The problem at this site was to cover a helical surface of mixed chemistry, where tyrosines and isoleucines lay among lysines, a glutamate and neutral polar side chains. A binder had to shield the greasy patches without leaving polar groups stranded. The target was an Hpt domain-containing protein from Eubacteriales, and the binder was a nanobody.

Target sequence: MKFRDLLNEIILEPEVTLTRLGVPMPSIKRYILRFPADPSYAQLKTAIGSREPGAIYHAAHNFKGLCLNLGFTPLAAHCQQLCVYAKKKDLEACNHTFNSVQISYYKIITSIETYMQTASD

Starting nanobody: QVQLQESGGGLVQAGGSLRLSCAASGRTSTIDAMGWFRQAPGKEREFVAAIIPKIGVTKYVDSVKGRFTISRDNSKNTVYLEMNSLKPEDTAVYYCGALDTPRFLRIELGGADYWGQGTQVTVSS

This is the structural model for those sequences.
Amino acid sequence: MKFRDLLNEIILEPEVTLTRLGVPMPSIKRYILRFPADPSYAQLKTAIGSREPGAIYHAAHNFKGLCLNLGFTPLAAHCQQLCVYAKKKDLEACNHTFNSVQISYYKIITSIETYMQTASD
Amino acid sequence: QVQLQESGGGLVQAGGSLRLSCAASGRTSTIDAMGWFRQAPGKEREFVAAIIPKIGVTKYVDSVKGRFTISRDNSKNTVYLEMNSLKPEDTAVYYCGALDTPRFLRIELGGADYWGQGTQVTVSS
């Protein structure tokens, strides 16, 4: 599996993301391959379990920023929806929306780690 | 706190089949992945199979591919290991593990955040 194939799988508009970031491909590769180890998802999961709207908002906003930088646009949209529900203190909607965050996140993580185990480049 | 309870182990003839179950209870909302591991006498615990229940993605150790199937019933917080074409070298205590991360690479290294008590599988010649 080539790294470009991974990008096409996990990023909705790879050319837009590459142009916006404006950094060499080795730097993009490093950012993508480090994403599974980034603490932001785990911090959001902890915040959801705390049932504290302020903590959920802060963690969702932070994770959204990371996702936008890497071009994970659907995942970032779910995080934005979380931010809206956290501001409303609607914990049921936060929990429901977090399922969508998890599904999108799991697909990205499994794709990245499959690349790492099967990479030809 | 998460509790894992395995069941379905036993004695079976070579070539036979068994189905293991692992039911999760407690604070199961923190679980991202579940897996099966096994430990034969005198050996280290080894990875067998894993699943991310919300999306159904699975992974297997090579020695069981085509013979074992991991599956889930999300309504019961339960994962299964269907073991077919059993061999004497499959004899081991089988453990259910659960992880607070969806990272298969961590699972394959034999790591889990929660463990069951284990169920004995014995395959006779």

All structures and binding outcomes here were predicted by computation, and none was measured. Residues are numbered sequentially along each chain, without an antibody numbering scheme. Each mutant was compared with the parent, meaning the best design up to that point.

## Positions 52 and 105

Isoleucine 52 to phenylalanine in CDR2, with leucine 105 to serine in CDR3, was computed to be strongly negative for binding. In the parent, Ile52 rested against the target's Tyr106, while Leu105 lay against its Glu113 and Gln117. The mutant had no reliable pose. Added bulk at one position or lost nonpolar surface at the other could have been responsible.

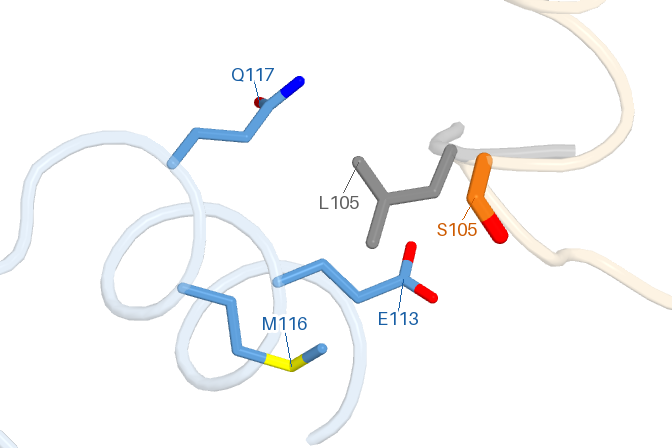
Leucine 105 to serine, overlaid on the parent's pose near Glu113, Met116 and Gln117, with the old side chain gray, the new one orange and target residues blue. Dashes in these pictures mark polar contacts in a single prediction; the text counts only contacts that most of the models share.

## Positions 108 and 109

Glutamate 108 to glutamine and leucine 109 to glycine, both in CDR3, made a tighter predicted partner. Gln108 kept the hydrogen bond to the target's Gln117, and neither residue at 109 made steady contact. The binder's Arg103 gained a hydrogen bond to the target's Pro36 backbone, while its Lys59 lost one to Gln117. Removing a negative charge near the target's Glu113 may have helped, though neither substitution was isolated. Both were carried forward.

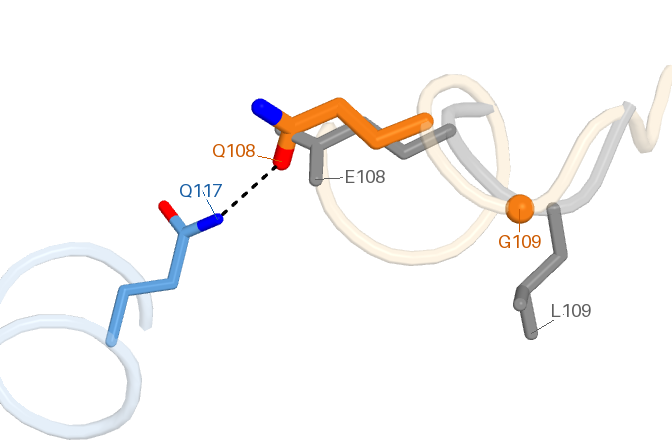
Glutamate 108 to glutamine and leucine 109 to glycine, with the target's Gln117.

## Position 54

Lysine 54 to serine, in CDR2, gave far looser predicted binding. The lysine had hydrogen-bonded to the target's Asn99 and Gln102 and lain along Gln102, Ile103 and Tyr106. No dependable pose remained, probably because serine was too short to supply either the reach or the hydrocarbon stem.

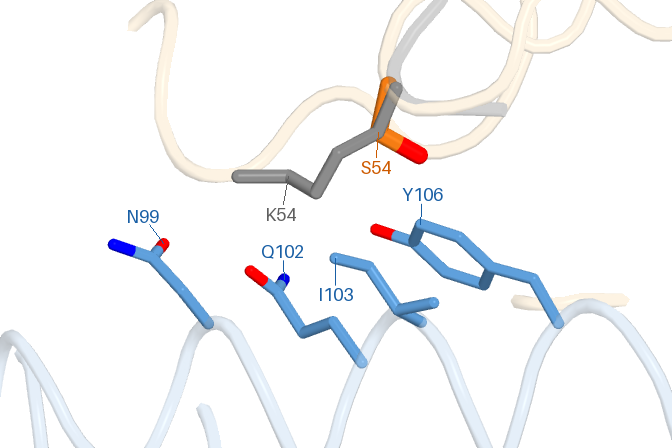
Lysine 54 to serine, overlaid on the parent's pose by the target's Asn99, Gln102, Ile103 and Tyr106.

## Positions 31 and 52

With isoleucine 31 to leucine in CDR1 and isoleucine 52 to phenylalanine in CDR2, modelled binding weakened sharply. Ile31 had only grazed the target's Tyr106, whereas Ile52 sat against it. The mutant could not be placed with confidence. Phenylalanine at 52 had now appeared in two such mutants, which suggested a poor fit for the ring without proving it.

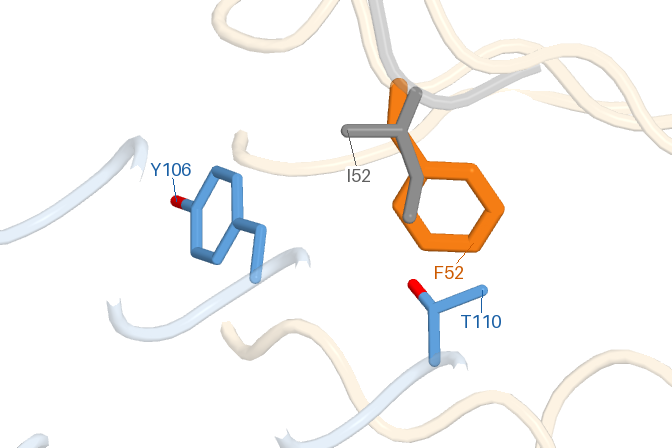
Isoleucine 52 to phenylalanine beside the target's Tyr106 and Thr110.

## Positions 52 and 105 revisited

For isoleucine 52 to proline in CDR2 and leucine 105 to phenylalanine in CDR3, the predicted consequence was a large loss. Besides Ile52's contact with the target's Tyr106, the parent had Leu105 nestled against Glu113, Met116 and Gln117, its backbone bonded to Glu113. The mutant's pose was uncertain. Proline may have distorted CDR2, or the ring may have crowded the helix.

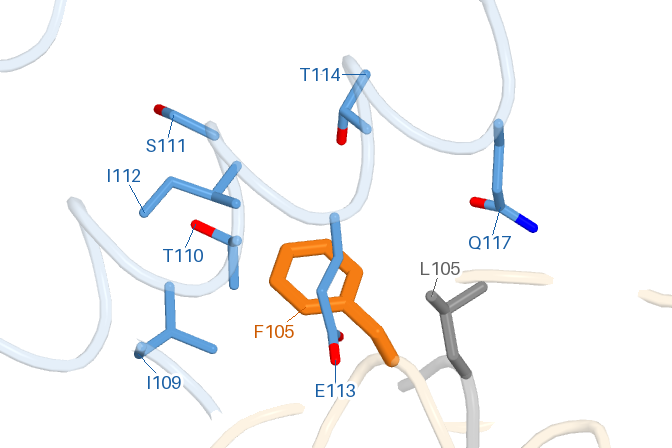
Leucine 105 to phenylalanine, overlaid on the parent's pose near the target's Glu113, Thr114 and Gln117.

## Position 30

The threonine 30 to leucine mutant, altered in CDR1, was probably a stronger binder than the parent by prediction. Either residue bonded to the target's Lys45 through its backbone, and the binder's Arg103 lost its hydrogen bond to the target's Pro36. These contacts did not explain the gain. Leu30 was carried forward.

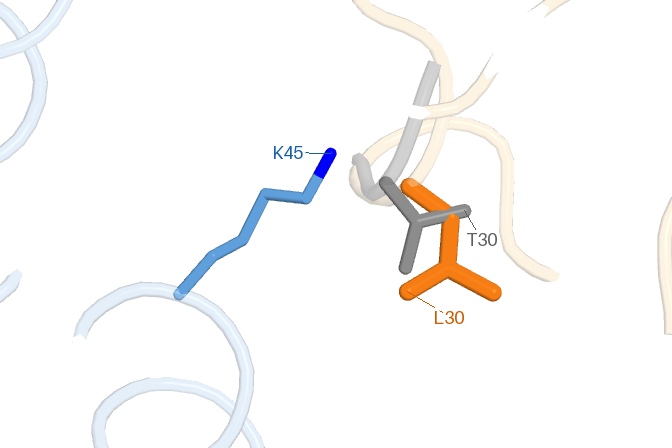
Threonine 30 to leucine beside the target's Lys45.

## Positions 55 and 59

Isoleucine 55 to aspartate and lysine 59 to tyrosine, both in CDR2, were computed to harm binding badly. Ile55 had covered the target's Ile103, Tyr106 and Lys107, and Lys59 had been hydrogen-bonded to Thr114. No convincing pose emerged. A carboxylate on that largely nonpolar patch was a plausible cause, although the tyrosine could have contributed.

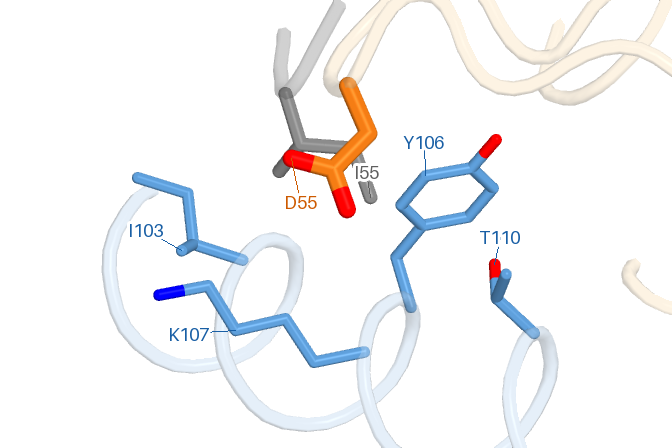
Isoleucine 55 to aspartate among the target's Ile103, Tyr106, Lys107 and Thr110.

## Positions 100 and 107

Aspartate 100 to asparagine and isoleucine 107 to methionine, both in CDR3, gave the target a tighter predicted partner. Asn100 preserved the backbone hydrogen bond to the target's Lys45, and the binder's residue 107 had no lasting contact before or after. The contacts left the gain unexplained, and neither substitution could claim it alone. Both entered the parent.

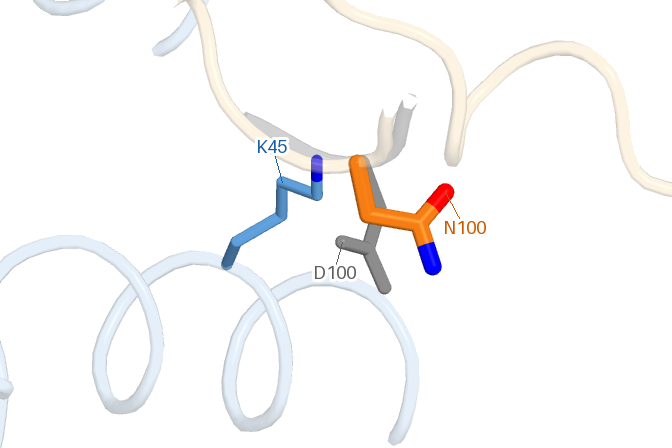
Aspartate 100 to asparagine beside the target's Lys45.

## Positions 52 and 54

With isoleucine 52 to serine and lysine 54 to glutamate in CDR2, the nanobody was expected to bind far more loosely. Both original side chains had leaned on the target's Tyr106, and Lys54 had also donated hydrogen bonds to Asn99 and Gln102. The mutant lacked a reliable pose. Serine offered little nonpolar cover, and glutamate could not replace lysine as a donor.

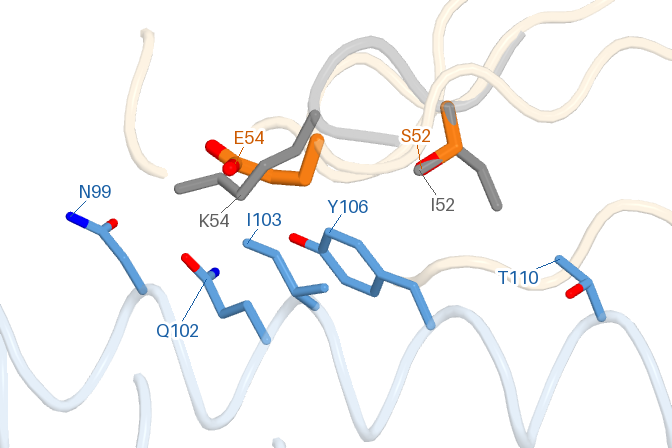
Isoleucine 52 to serine and lysine 54 to glutamate, overlaid on the parent's pose near the target's Asn99, Gln102 and Tyr106.

## Positions 30 and 108

Introducing leucine 30 to isoleucine in CDR1 and glutamine 108 to methionine in CDR3 left predicted binding about steady. Ile30 kept the backbone bond to the target's Lys45, while Met108 touched Gln117 without hydrogen-bonding to it. The binder's Ile52, Arg103 and Phe104 picked up contacts with the target's Thr110, Ala37 and Glu113, respectively. Extra packing may have offset the lost bond, and the parent was retained.

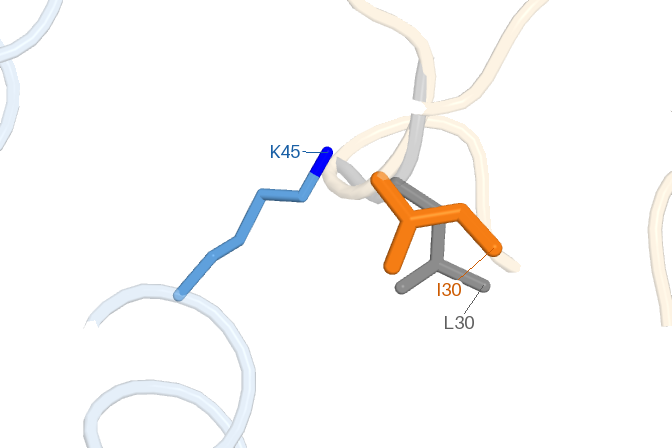
Leucine 30 to isoleucine beside the target's Lys45.

## Positions 32 and 102

Aspartate 32 to arginine in CDR1, with proline 102 to isoleucine in CDR3, brought a large predicted loss. Asp32 had hydrogen-bonded to the target's Tyr41 and Tyr106 and formed a salt bridge with Lys45. Pro102 had fitted against the target's Tyr105, Tyr106 and Ile109. No trustworthy pose remained. Arginine would have put like charges together, and losing proline may have loosened CDR3.

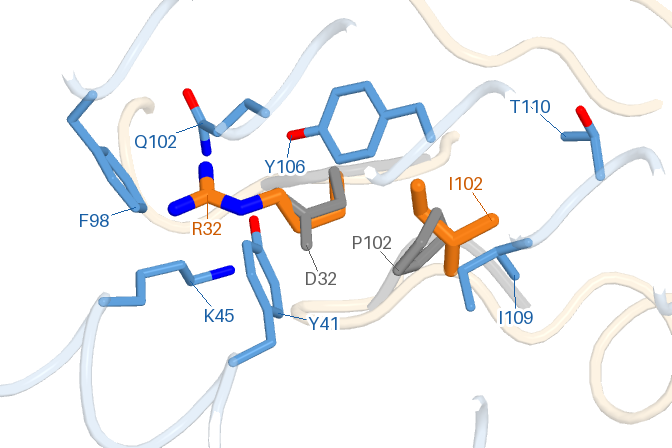
Aspartate 32 to arginine and proline 102 to isoleucine, overlaid on the parent's pose near the target's Tyr41, Lys45, Tyr106 and Ile109.

## Positions 32 and 100

The mutant combining aspartate 32 to phenylalanine in CDR1 with asparagine 100 to isoleucine in CDR3 was modelled as a much weaker binder. Phe32 lay against the target's Tyr106 and Ile109 but gave up the aspartate's hydrogen bonds and salt bridge. Ile100 kept the backbone bond to Lys45. The binder's Ile52 and Pro102 lost contact with Tyr106, and its Lys59 with Thr114. New packing, including Leu30 against the target's Lys45, apparently could not compensate.

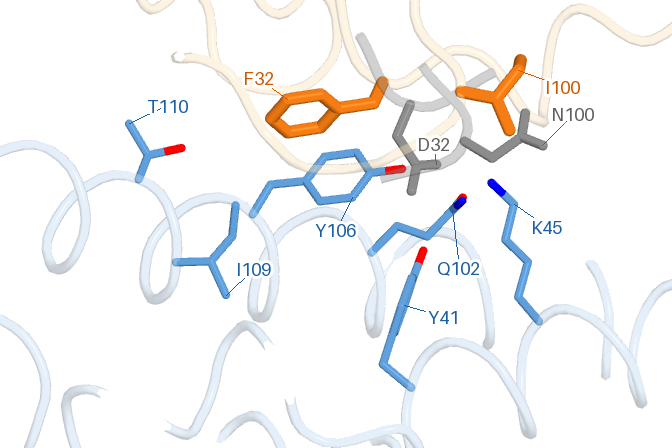
Aspartate 32 to phenylalanine and asparagine 100 to isoleucine, with the target's Tyr41, Lys45, Tyr106 and Ile109.

## Positions 32 and 55

Aspartate 32 to leucine in CDR1 and isoleucine 55 to arginine in CDR2 were strongly negative for computed binding. The pose was unresolved. Leucine could not reproduce the aspartate's polar bonds to the target's Tyr41, Lys45 and Tyr106. Arginine would have brought positive charge beside the target's Lys107, where isoleucine had provided nonpolar cover.

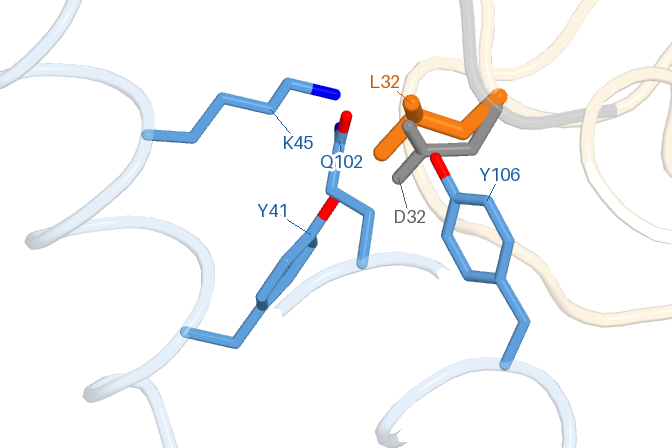
Aspartate 32 to leucine, overlaid on the parent's pose by the target's Tyr41, Lys45 and Tyr106.

## Positions 59 and 104

Lysine 59 to arginine in CDR2, with phenylalanine 104 to tyrosine in CDR3, made an essentially unchanged predicted partner. Arg59 maintained the hydrogen bond to the target's Thr114. Tyr104 kept the contact with Thr110 and the backbone bond to Glu113, adding packing against Glu113 and a hydrogen bond to Thr114. The new bond may merely have replaced one to water. The parent stood.

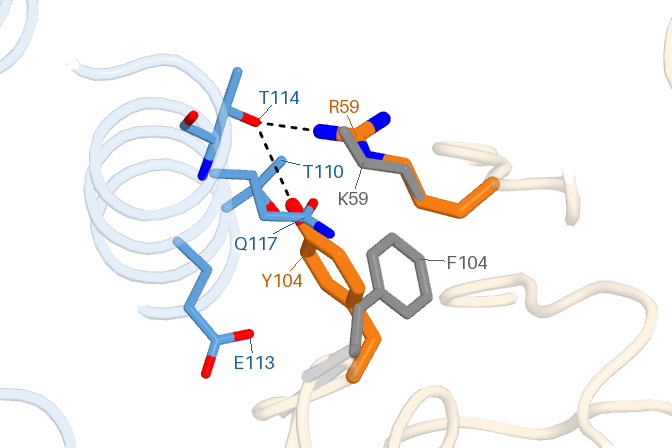
Lysine 59 to arginine and phenylalanine 104 to tyrosine, with the target's Thr110, Glu113 and Thr114.

## Positions 30 and 102

With leucine 30 to glutamate in CDR1 and proline 102 to asparagine in CDR3, predicted binding was far looser. Glu30 retained the backbone bond to the target's Lys45 but formed no salt bridge. Asn102 still touched the target's Tyr106, yet lost Tyr105 and Ile109. Uncovering that nonpolar patch was the more visible cost, though the glutamate could not be cleared.

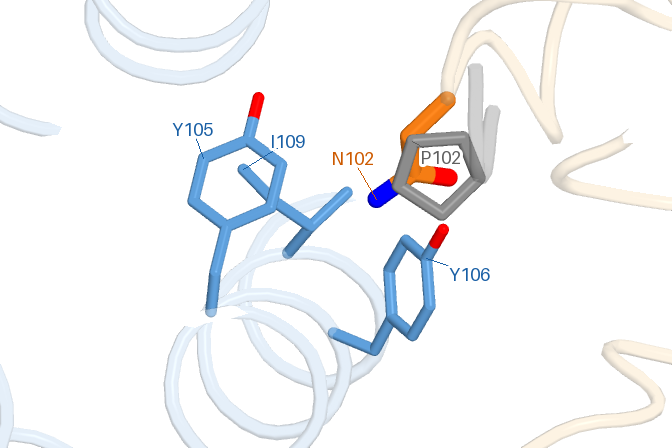
Proline 102 to asparagine by the target's Tyr105, Tyr106 and Ile109.

## Positions 32 and 59

Introducing aspartate 32 to methionine in CDR1 and lysine 59 to histidine in CDR2 greatly weakened modelled binding. No credible pose was found. Methionine lacked the carboxylate that had engaged the target's Tyr41, Lys45 and Tyr106, and histidine may have been too short to reach Thr114 as lysine had.

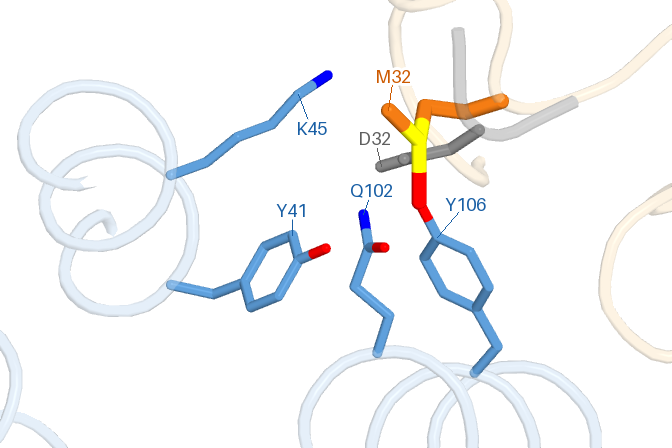
Aspartate 32 to methionine among the target's Tyr41, Lys45 and Tyr106.

## Position 59

Lysine 59 to arginine alone, in CDR2, made no clear difference to predicted complex formation. Both side chains hydrogen-bonded to the target's Thr114, suggesting that either long, positive donor served. The parent was kept.

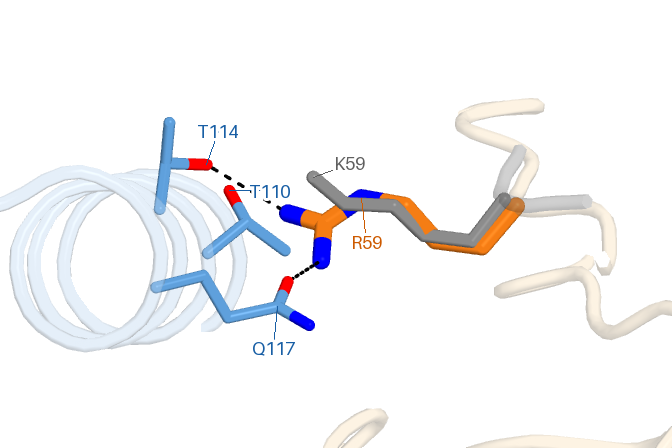
Lysine 59 to arginine near the target's Thr110, Thr114 and Gln117.

## The resulting design

The best design carried threonine 30 to leucine, aspartate 100 to asparagine, isoleucine 107 to methionine, glutamate 108 to glutamine and leucine 109 to glycine. It was predicted to bind far better than the starting nanobody, with a confidently modelled interface.

Final sequence: QVQLQESGGGLVQAGGSLRLSCAASGRTSLIDAMGWFRQAPGKEREFVAAIIPKIGVTKYVDSVKGRFTISRDNSKNTVYLEMNSLKPEDTAVYYCGALNTPRFLRMQGGGADYWGQGTQVTVSS

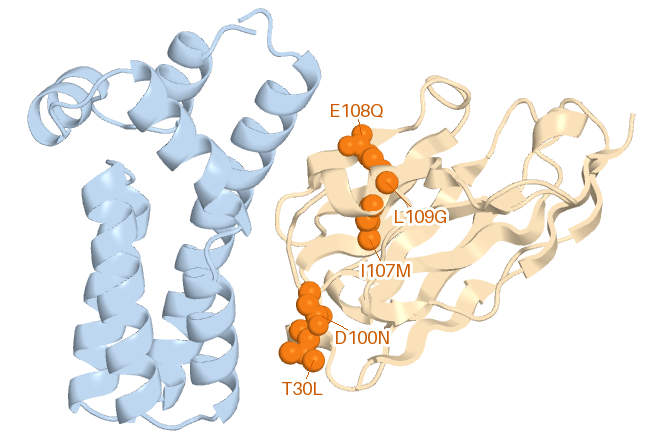
The whole final complex, with the target pale blue, the binder pale orange and side chains that differ from the start as orange spheres.

The predictions favored a binder built around the target's Tyr106. That meant a carboxylate at binder position 32 to engage Tyr41, Lys45 and Tyr106, and a long donor, lysine, at 54 to reach Asn99 and Gln102. It also meant compact nonpolar cover from the binder's Ile52, Ile55 and Pro102. Of these, only Lys54 was tested alone.

Farther along the helix, the favored design held the target's Glu113 with the binder's Arg103 and the backbones of Phe104 and Leu105. Lysine or arginine suited binder position 59, and 104 tolerated tyrosine. Gains came from substitutions that left the core side chains alone, including leucine at 30 and pairs that introduced neutral amides at 100 and 108. The predictions argued against removing the charge at 32, shortening 54, placing charge at 55, or changing the size and shape of 52, 102 and 105.